Substitutions in a nanobody designed against FeoA

The target was the iron transporter FeoA from Bacillota.

Target sequence: MAVRLRRRECFLGDLPPGTCGRVVEILARDLWRKRFMDLGFTPGTVVEVVRRSPTGDPIAYRLRGTTIALRREAAALIRVEACGDGVVP

Starting nanobody, numbered sequentially like the target: EVQLLESGGGLVQPGGSLRLSCAASGRTASDKSMGWFRQAPGKGREFVATIVLLSGVTYYGDSVKGRFTISRDNSKNTAYLQMNSLRAEDTAVYYCAAGDPLFGNLSNLSDVQYWGQGTQVTVSS

A model of the two together, with the target as the first chain:
């Protein structure tokens, strides 16, 4: 059995462009956990996935009025709850 | 500073299965992405699969999706590649690879920081 996520939880890198997620946890440790939190990836913060170029990596994310690019494996260290409940982005 | 120890290759008939293992040791081994590339005779190294150890998130090359499954055992810092429905085209040396997910994606050959010794997989009647 794989690591179990709560309902509607995934990792930030899994979210499609034009959707959003609310930060639950940062899996990165020590200095990198602090750096992600300083950038605004704090529990409860809503992060919007901005549509990216045809290459698909890095992915641009919007939070707190600013845009931050993360490669998909870095984004895979941020656990989120998907916002999607039928609302159009 | 990370060392990779591979096992599990061999000779198998088409349609068969094999499981590869790669154990990581050293400082920060638990924080890596781990995965496999493969190299068929006369070709470059091709991405097969990767797993981010901290989250369990996986990525697969298109040629192996649905047939190969990568998994992890974090108590042993070990990744496993279950290879099912093997084909002659899967014949290659399989190299365990590792790198820091914060500095790159392991699917990119240039982002690999550590390599295993390679394990031969041969699919032949």
């Amino acid at each position: 059995m794989a690591v179990r996520l709560r309902r509607r939880e995934c990792f930030l890198g899994d979210l499609p462009p034009g959707t959003c997620g609310r930060v639950v946890e940062i899996l990165a440790r020590d200095l990198w956990r602090k750096r992600f939190m300083d950038l605004g990836f704090t529990p409860g913060t809503v992060v919007e996935v901005v549509r990216r170029s045809p290459t698909g990596d890095p992915i641009a994310y919007r939070l707190r009025g600013t845009t931050i690019a993360l490669r998909r494996e870095a984004a895979a260290l941020i656990r989120v709850e998907a916002c999607g409940d039928g609302v159009v982005p | 500073e990370v060392q990779l120890l591979e096992s599990g290759g061999g000779l198998v008939q088409p349609g068969g299965s094999l499981r590869l293992s790669c154990a990581a040791s050293g400082r920060t081994a638990s924080d890596k992405s781990m995965g496999w590339f493969r190299q068929a005779p006369g070709k470059g190294r091709e991405f097969v699969a990767t797993i981010v150890l901290l989250s369990g998130v996986t990525y697969y090359g298109d040629s192996v999706k649905g047939r190969f499954t990568i998994s992890r055992d974090n108590s042993k810092n070990t990744a496993y590649l279950q290879m099912n429905s093997l084909r002659a085209e899967d014949t290659a040396v399989y190299y365990c690879a590792a790198g820091d997910p914060l500095f790159g994606n392991l699917s990119n050959l240039s982002d690999v920081q550590y390599w295993g010794q390679g394990t031969q997989v041969t699919v032949s009647s």

All structures and changes in binding described here came from prediction, not measurement.

The first variant was Tyr59Phe/Phe103Leu. In CDR2, Tyr59 lay against target Arg72 and Glu73 and hydrogen-bonded to the Arg72 backbone, while Phe103 in CDR3 rested on target Trp32. The pair was predicted to stabilize the complex and became the parent sequence. Phe59 kept the packing without the hydrogen bond, and Leu103 only grazed Trp32. These reduced contacts did not explain the gain, and neither substitution could be credited alone.

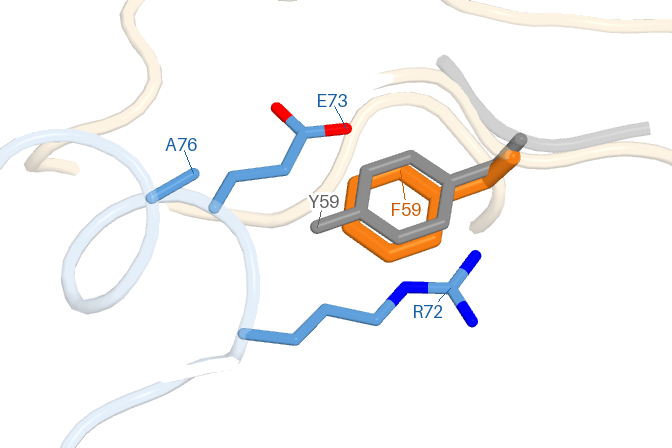
Tyr59Phe beside target Arg72, Glu73 and Ala76, with the old side chain gray, the new one orange and target residues blue. The close-ups each come from a single predicted structure, whose polar contacts are dashed; only those that persist from model to model count as bonds in the text.

Ser30Ala/Ser107Ala removed hydroxyls in CDR1 and CDR3 that hydrogen-bonded to target Arg29 and Arg72, respectively. With these substitutions, the modelled binder gripped the target less well, and the parent stood. Ala30 made no lasting contact, and Ala107 only brushed Arg72 and Glu73. Binder Asn105 gained a hydrogen bond to Arg72 but lost its hold on Glu73. At least one of the hydroxyls probably helped secure the interface.

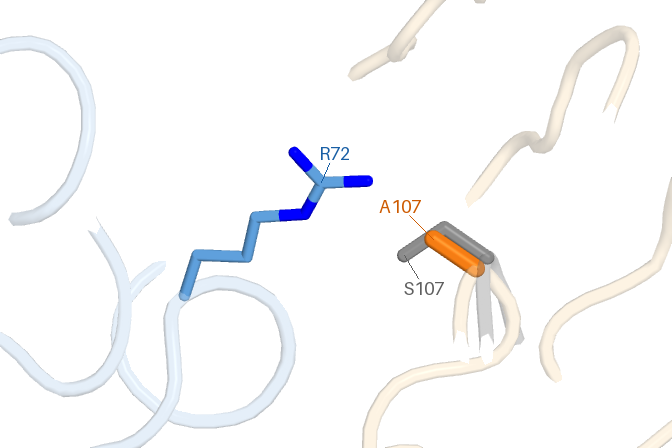
Ser107Ala beside target Arg72.

Val52Pro replaced a CDR2 valine that sat against target Glu73. It was expected to lower affinity sharply and was dropped. The variant could not be placed reliably on the target. Proline lacks a backbone NH and restricts the chain, so it may have distorted CDR2.

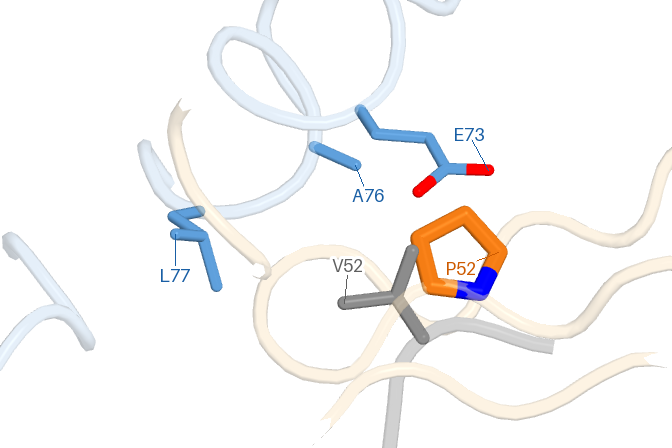
Val52Pro overlaid on the parent's pose, with target Glu73, Ala76 and Leu77.

Thr50Met/Leu103Ile changed two lightly engaged residues, Thr50 of CDR2 near target Glu73 and Leu103 near target Trp32. The pair was predicted to destabilize the complex greatly and was not kept. Met50 reached Glu73, and the Ile103 backbone hydrogen-bonded to target Arg71. However, binder Phe59 lost its packing against Glu73, and binder Pro101 and Asn105 lost hydrogen bonds to the target backbone at Ala74 and Glu73. Methionine may have crowded this area, though the pair left the cause unresolved.

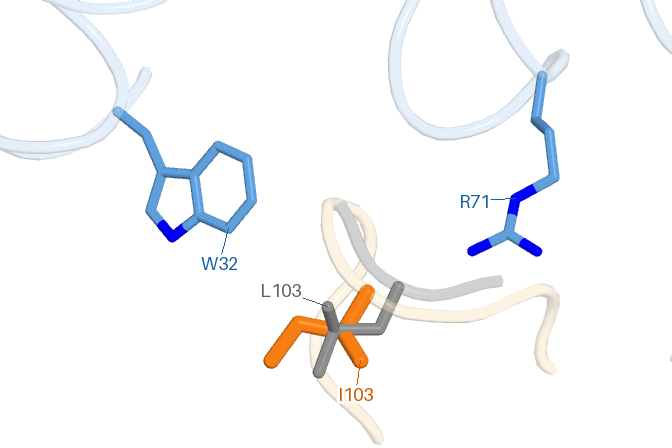
Leu103Ile with target Trp32 and Arg71.

Ser55Thr added a methyl group to a CDR2 serine that touched target Phe11 and hydrogen-bonded to the backbone of target Ala76. The binder's computed grip was much worse, so serine stayed. Thr55 kept both interactions, but neighboring Leu54 came away from target Leu77, while binder Leu102 gained contact with target Ala28. The branched side chain may have nudged CDR2 out of a close fit.

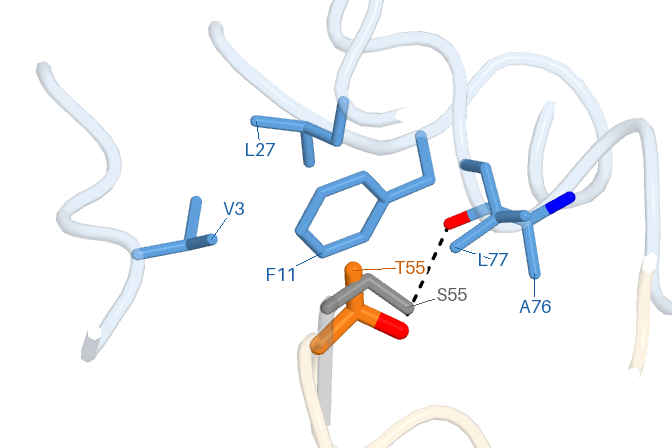
Ser55Thr among target Val3, Phe11, Leu27, Ala76 and Leu77.

Pro101Ile altered a CDR3 proline that nestled against target Glu73 and Leu77 and shared a backbone hydrogen bond with target Ala74. A large fall in affinity was predicted, and the variant was set aside. No dependable binding arrangement emerged. Isoleucine preserved the nonpolar character, so the ring's compact shape or its restraint on the loop was probably what mattered.

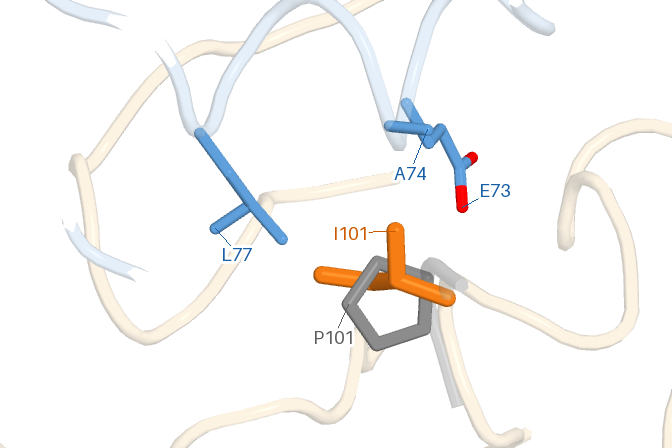
Pro101Ile with target Glu73, Ala74 and Leu77.

Val52Met put a longer, flexible side chain in place of the valine touching target Glu73. It was predicted to destabilize the complex severely and was discarded. As with proline, the binder's placement was uncertain. The two results suggested that this site needed both an ordinary backbone and a compact side chain.

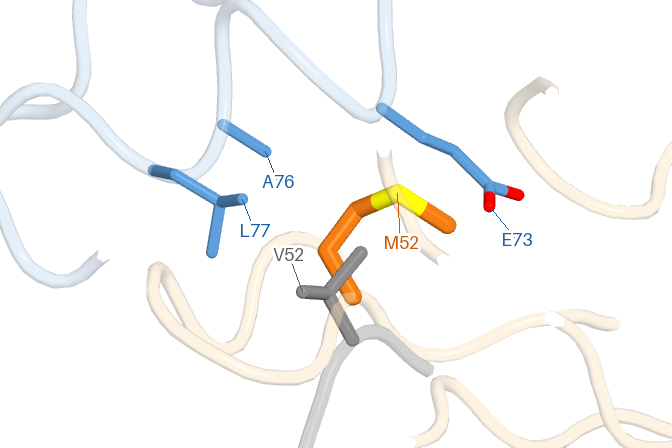
Val52Met overlaid on the parent's pose, with target Glu73, Ala76 and Leu77.

Leu102Asn made a polar residue of the CDR3 leucine that contacted target Trp32, Phe36 and Leu77. With asparagine, the binder was predicted to grip better, and this became the parent sequence. Asn102 retained only the Trp32 contact, and binder Leu103 now also rested against that ring. Giving up hydrophobic packing is usually costly, so the contacts offered no clear explanation. Asparagine may have suited the loop's conformation better.

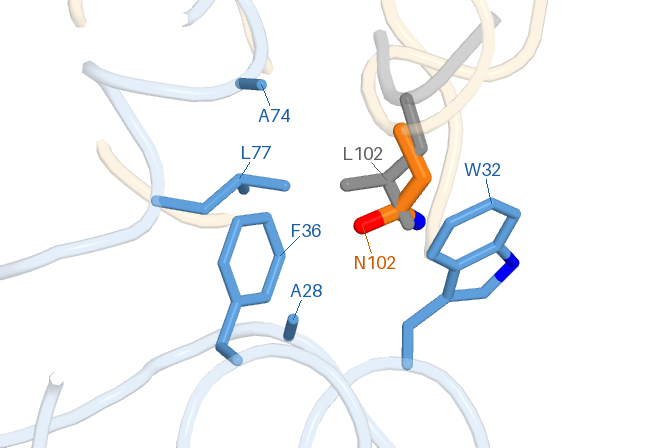
Leu102Asn among target Ala28, Trp32, Phe36, Ala74 and Leu77.

Pro101Asn introduced an amide where proline met target Glu73, Ala74 and Leu77. It was expected to cut affinity steeply, and the parent was retained. The prediction gave no trustworthy complex. Asparagine offered neither proline's rigidity nor a nonpolar surface for Leu77, and either loss could have contributed.

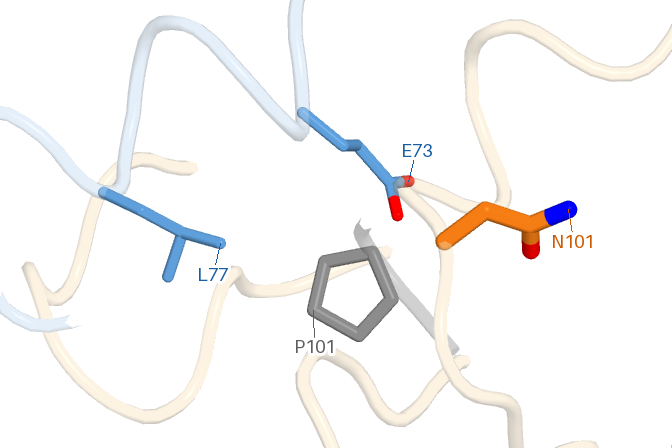
Pro101Asn overlaid on the parent's pose, with target Glu73 and Leu77.

Ser33Asn/Asn102Ser changed the CDR1 serine hydrogen-bonded to target Glu73 and the asparagine lying on target Trp32. The computed complex was far less stable, and neither substitution was kept. The binder had no well-defined position. Asn33 may have been too long for the original hydrogen bond, or Ser102 too short to cover Trp32, but the effects could not be separated.

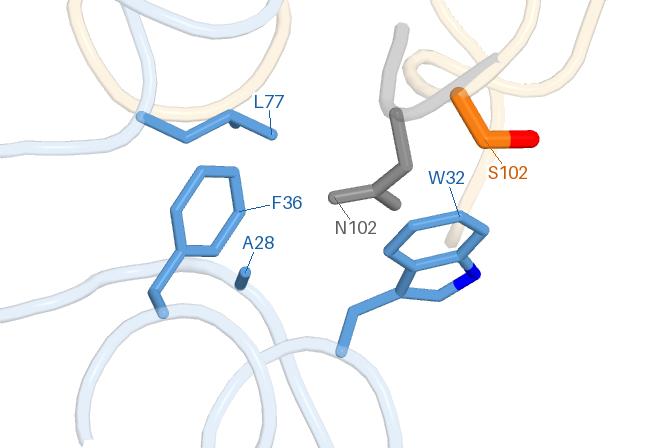
Asn102Ser overlaid on the parent's pose, with target Ala28, Trp32, Phe36 and Leu77.

Thr50Arg placed a long, positive side chain where threonine had only skimmed target Glu73. The modelled binder gripped much less well, so threonine remained. Arg50 lay against Glu73 and formed a salt bridge with it, but binder Asn105 lost its contacts with Glu73, and binder Ser107 lost its hydrogen bond to target Arg72. As in the Met50 variant, a longer residue seemed to reach Glu73 at the expense of CDR3.

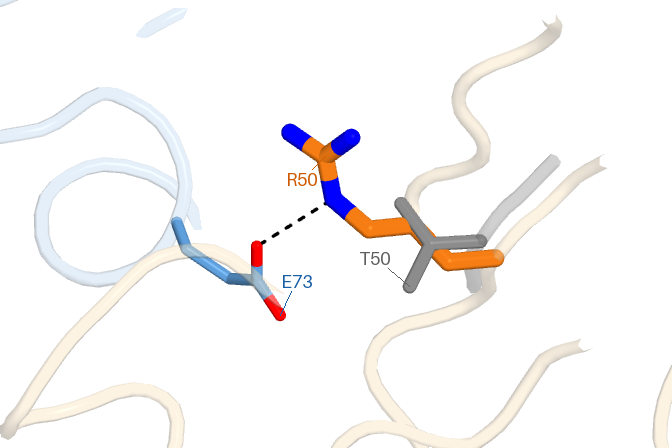
Thr50Arg beside target Glu73.

Asp100Asn/Leu103Gly involved two CDR3 residues near target Trp32, which Asp100 scarcely reached and Leu103 leaned against. The pair was expected to reduce affinity greatly and was rejected. Its binding mode was unresolved. Glycine removed a packing side chain and probably loosened the loop, although the lost charge at position 100 could also have mattered.

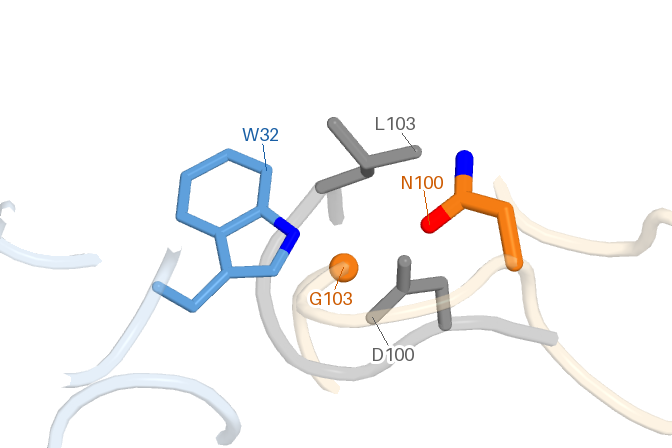
Leu103Gly and Asp100Asn overlaid on the parent's pose, with target Trp32.

Leu103Ile/Asn108Tyr changed the leucine on target Trp32 and a CDR3 asparagine in marginal contact with target Arg71. The predicted stability of the complex was about the same, and the parent stood. Ile103 kept the Trp32 contact and added a backbone hydrogen bond to Arg71, while Tyr108 only brushed target Thr55, Asp57 and Arg71. Binder Asp111 gained a salt bridge to Arg71, and binder Asn105 shifted from target Glu73 to Arg72. Gains and losses may have cancelled. The tolerance of Ile103 here pointed toward Met50 as the problem in the earlier pair, although the backgrounds differed.

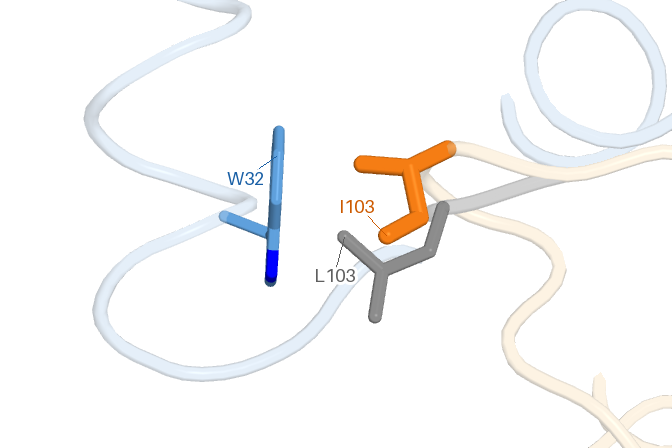
Leu103Ile beside target Trp32.

Val57Ala/Asp100Ser shortened the CDR2 valine that covered target Phe11 and Ala76, along with the aspartate at the fringe of target Trp32. The binder's predicted grip was far worse, and the pair was dropped. No reliable docked structure resulted. Alanine probably covered Phe11 poorly, but Asp100 might also have supported CDR3, since both variants that replaced it fared badly.

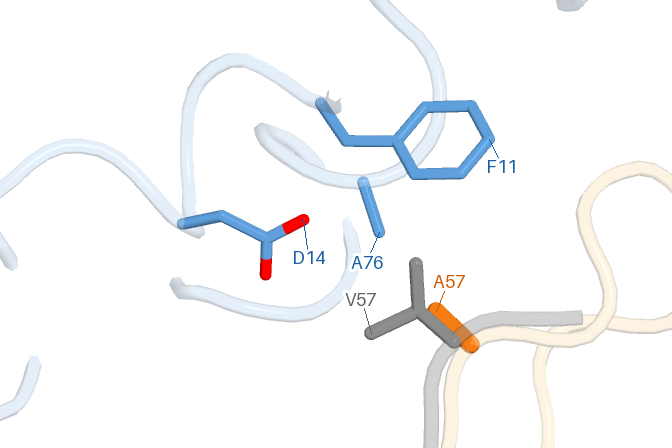
Val57Ala with target Phe11, Asp14 and Ala76.

Ser55Gly/Asn102Leu removed the serine side chain beside target Phe11 and Ala76 and restored leucine where asparagine touched target Trp32. Affinity was expected to fall heavily, and the parent was kept. The binder could not be positioned with confidence. Because the previous parent had a defined pose with Leu102 and differed from this variant only at position 55, glycine was the likely cause, perhaps through lost contacts and added flexibility.

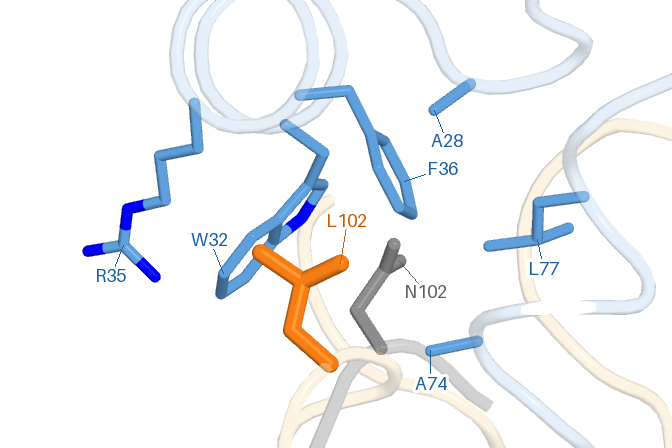
Asn102Leu among target Ala28, Trp32, Arg35, Phe36, Ala74 and Leu77.

Asn105Asp gave a negative charge to a CDR3 residue that hydrogen-bonded to target Asp57 and the Glu73 backbone and also lay against Glu73. It was predicted to destabilize the complex strongly and was not adopted. The binder shifted, bringing Asp105 against target Pro16 and separating binder Ser30 and Asp31 from target Arg29. Aspartate lacks the amide's hydrogen-bond donor and was probably repelled by the acidic target residues.

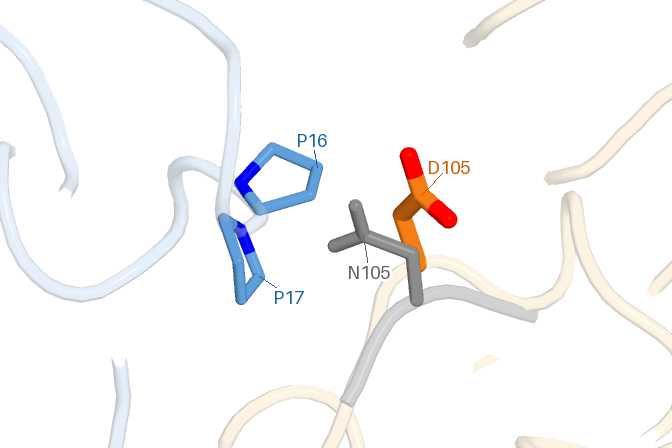
Asn105Asp near target Pro16 and Pro17, with the parent overlaid on the variant's pose.

Pro101Arg put a large, charged residue at the proline contacting target Glu73, Ala74 and Leu77. The computed grip was much weaker, and proline stayed. No credible pose was found, despite the possible attraction to Glu73. With nonpolar, polar and charged replacements all faring alike, the ring itself appeared important.

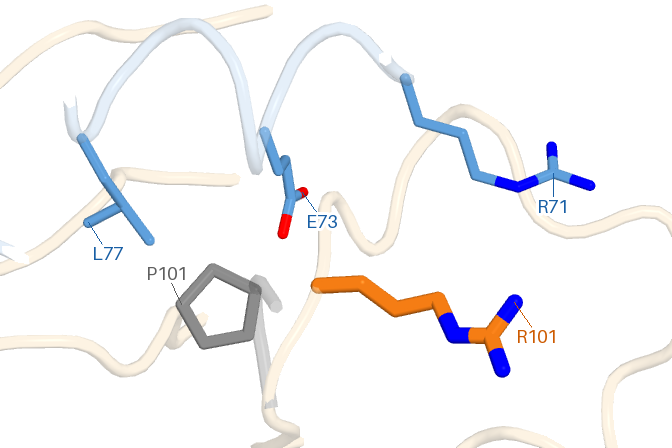
Pro101Arg overlaid on the parent's pose, with target Arg71, Glu73 and Leu77.

The best design overall was Tyr59Phe/Leu102Asn/Phe103Leu. It had a confidently modelled interface and was predicted to bind far better than the starting nanobody.

Final sequence: EVQLLESGGGLVQPGGSLRLSCAASGRTASDKSMGWFRQAPGKGREFVATIVLLSGVTFYGDSVKGRFTISRDNSKNTAYLQMNSLRAEDTAVYYCAAGDPNLGNLSNLSDVQYWGQGTQVTVSS

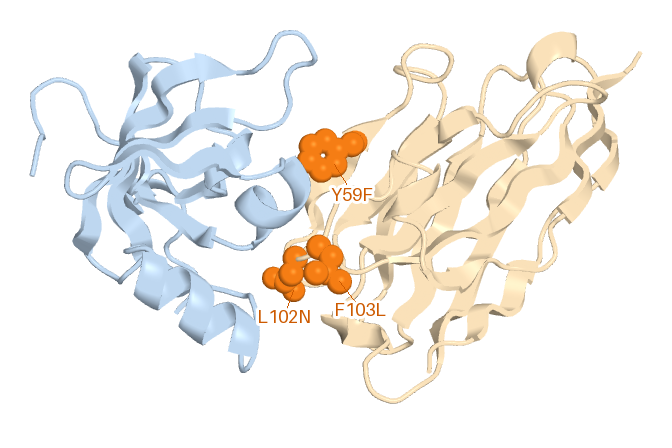
The final complex, with the target pale blue, the binder pale orange and side chains that differ from the start as orange spheres.

The predictions favored a close fit around the target helix bearing Arg72, Glu73, Ala74, Ala76 and Leu77. On the binder, that meant proline at 101, compact valine at 52, short threonine at 50 and a neutral amide at 105 between the target's acidic residues. Serines at 33 and 107 supplied hydrogen bonds to target Glu73 and Arg72, although neither was tested alone, and phenylalanine sufficed at 59.

Around that core, the favored design used small Ser55 to reach the target's Ala76 backbone, and nonpolar Leu54 and Val57 to cover target Leu27, Leu77 and Phe11. Binder Ser30 and Asp31 gave target Arg29 polar and acidic partners. Against target Trp32, the predictions preferred asparagine to leucine at 102 and accepted a medium aliphatic residue at 103.

They disfavored replacing binder Pro101, long side chains at 50 or 52, proline at 52, threonine or glycine at 55, and negative charge at 105, and they gave reason for caution at Asp100. New contacts with target Glu73, even a salt bridge, brought no predicted benefit when they displaced those already made by CDR3.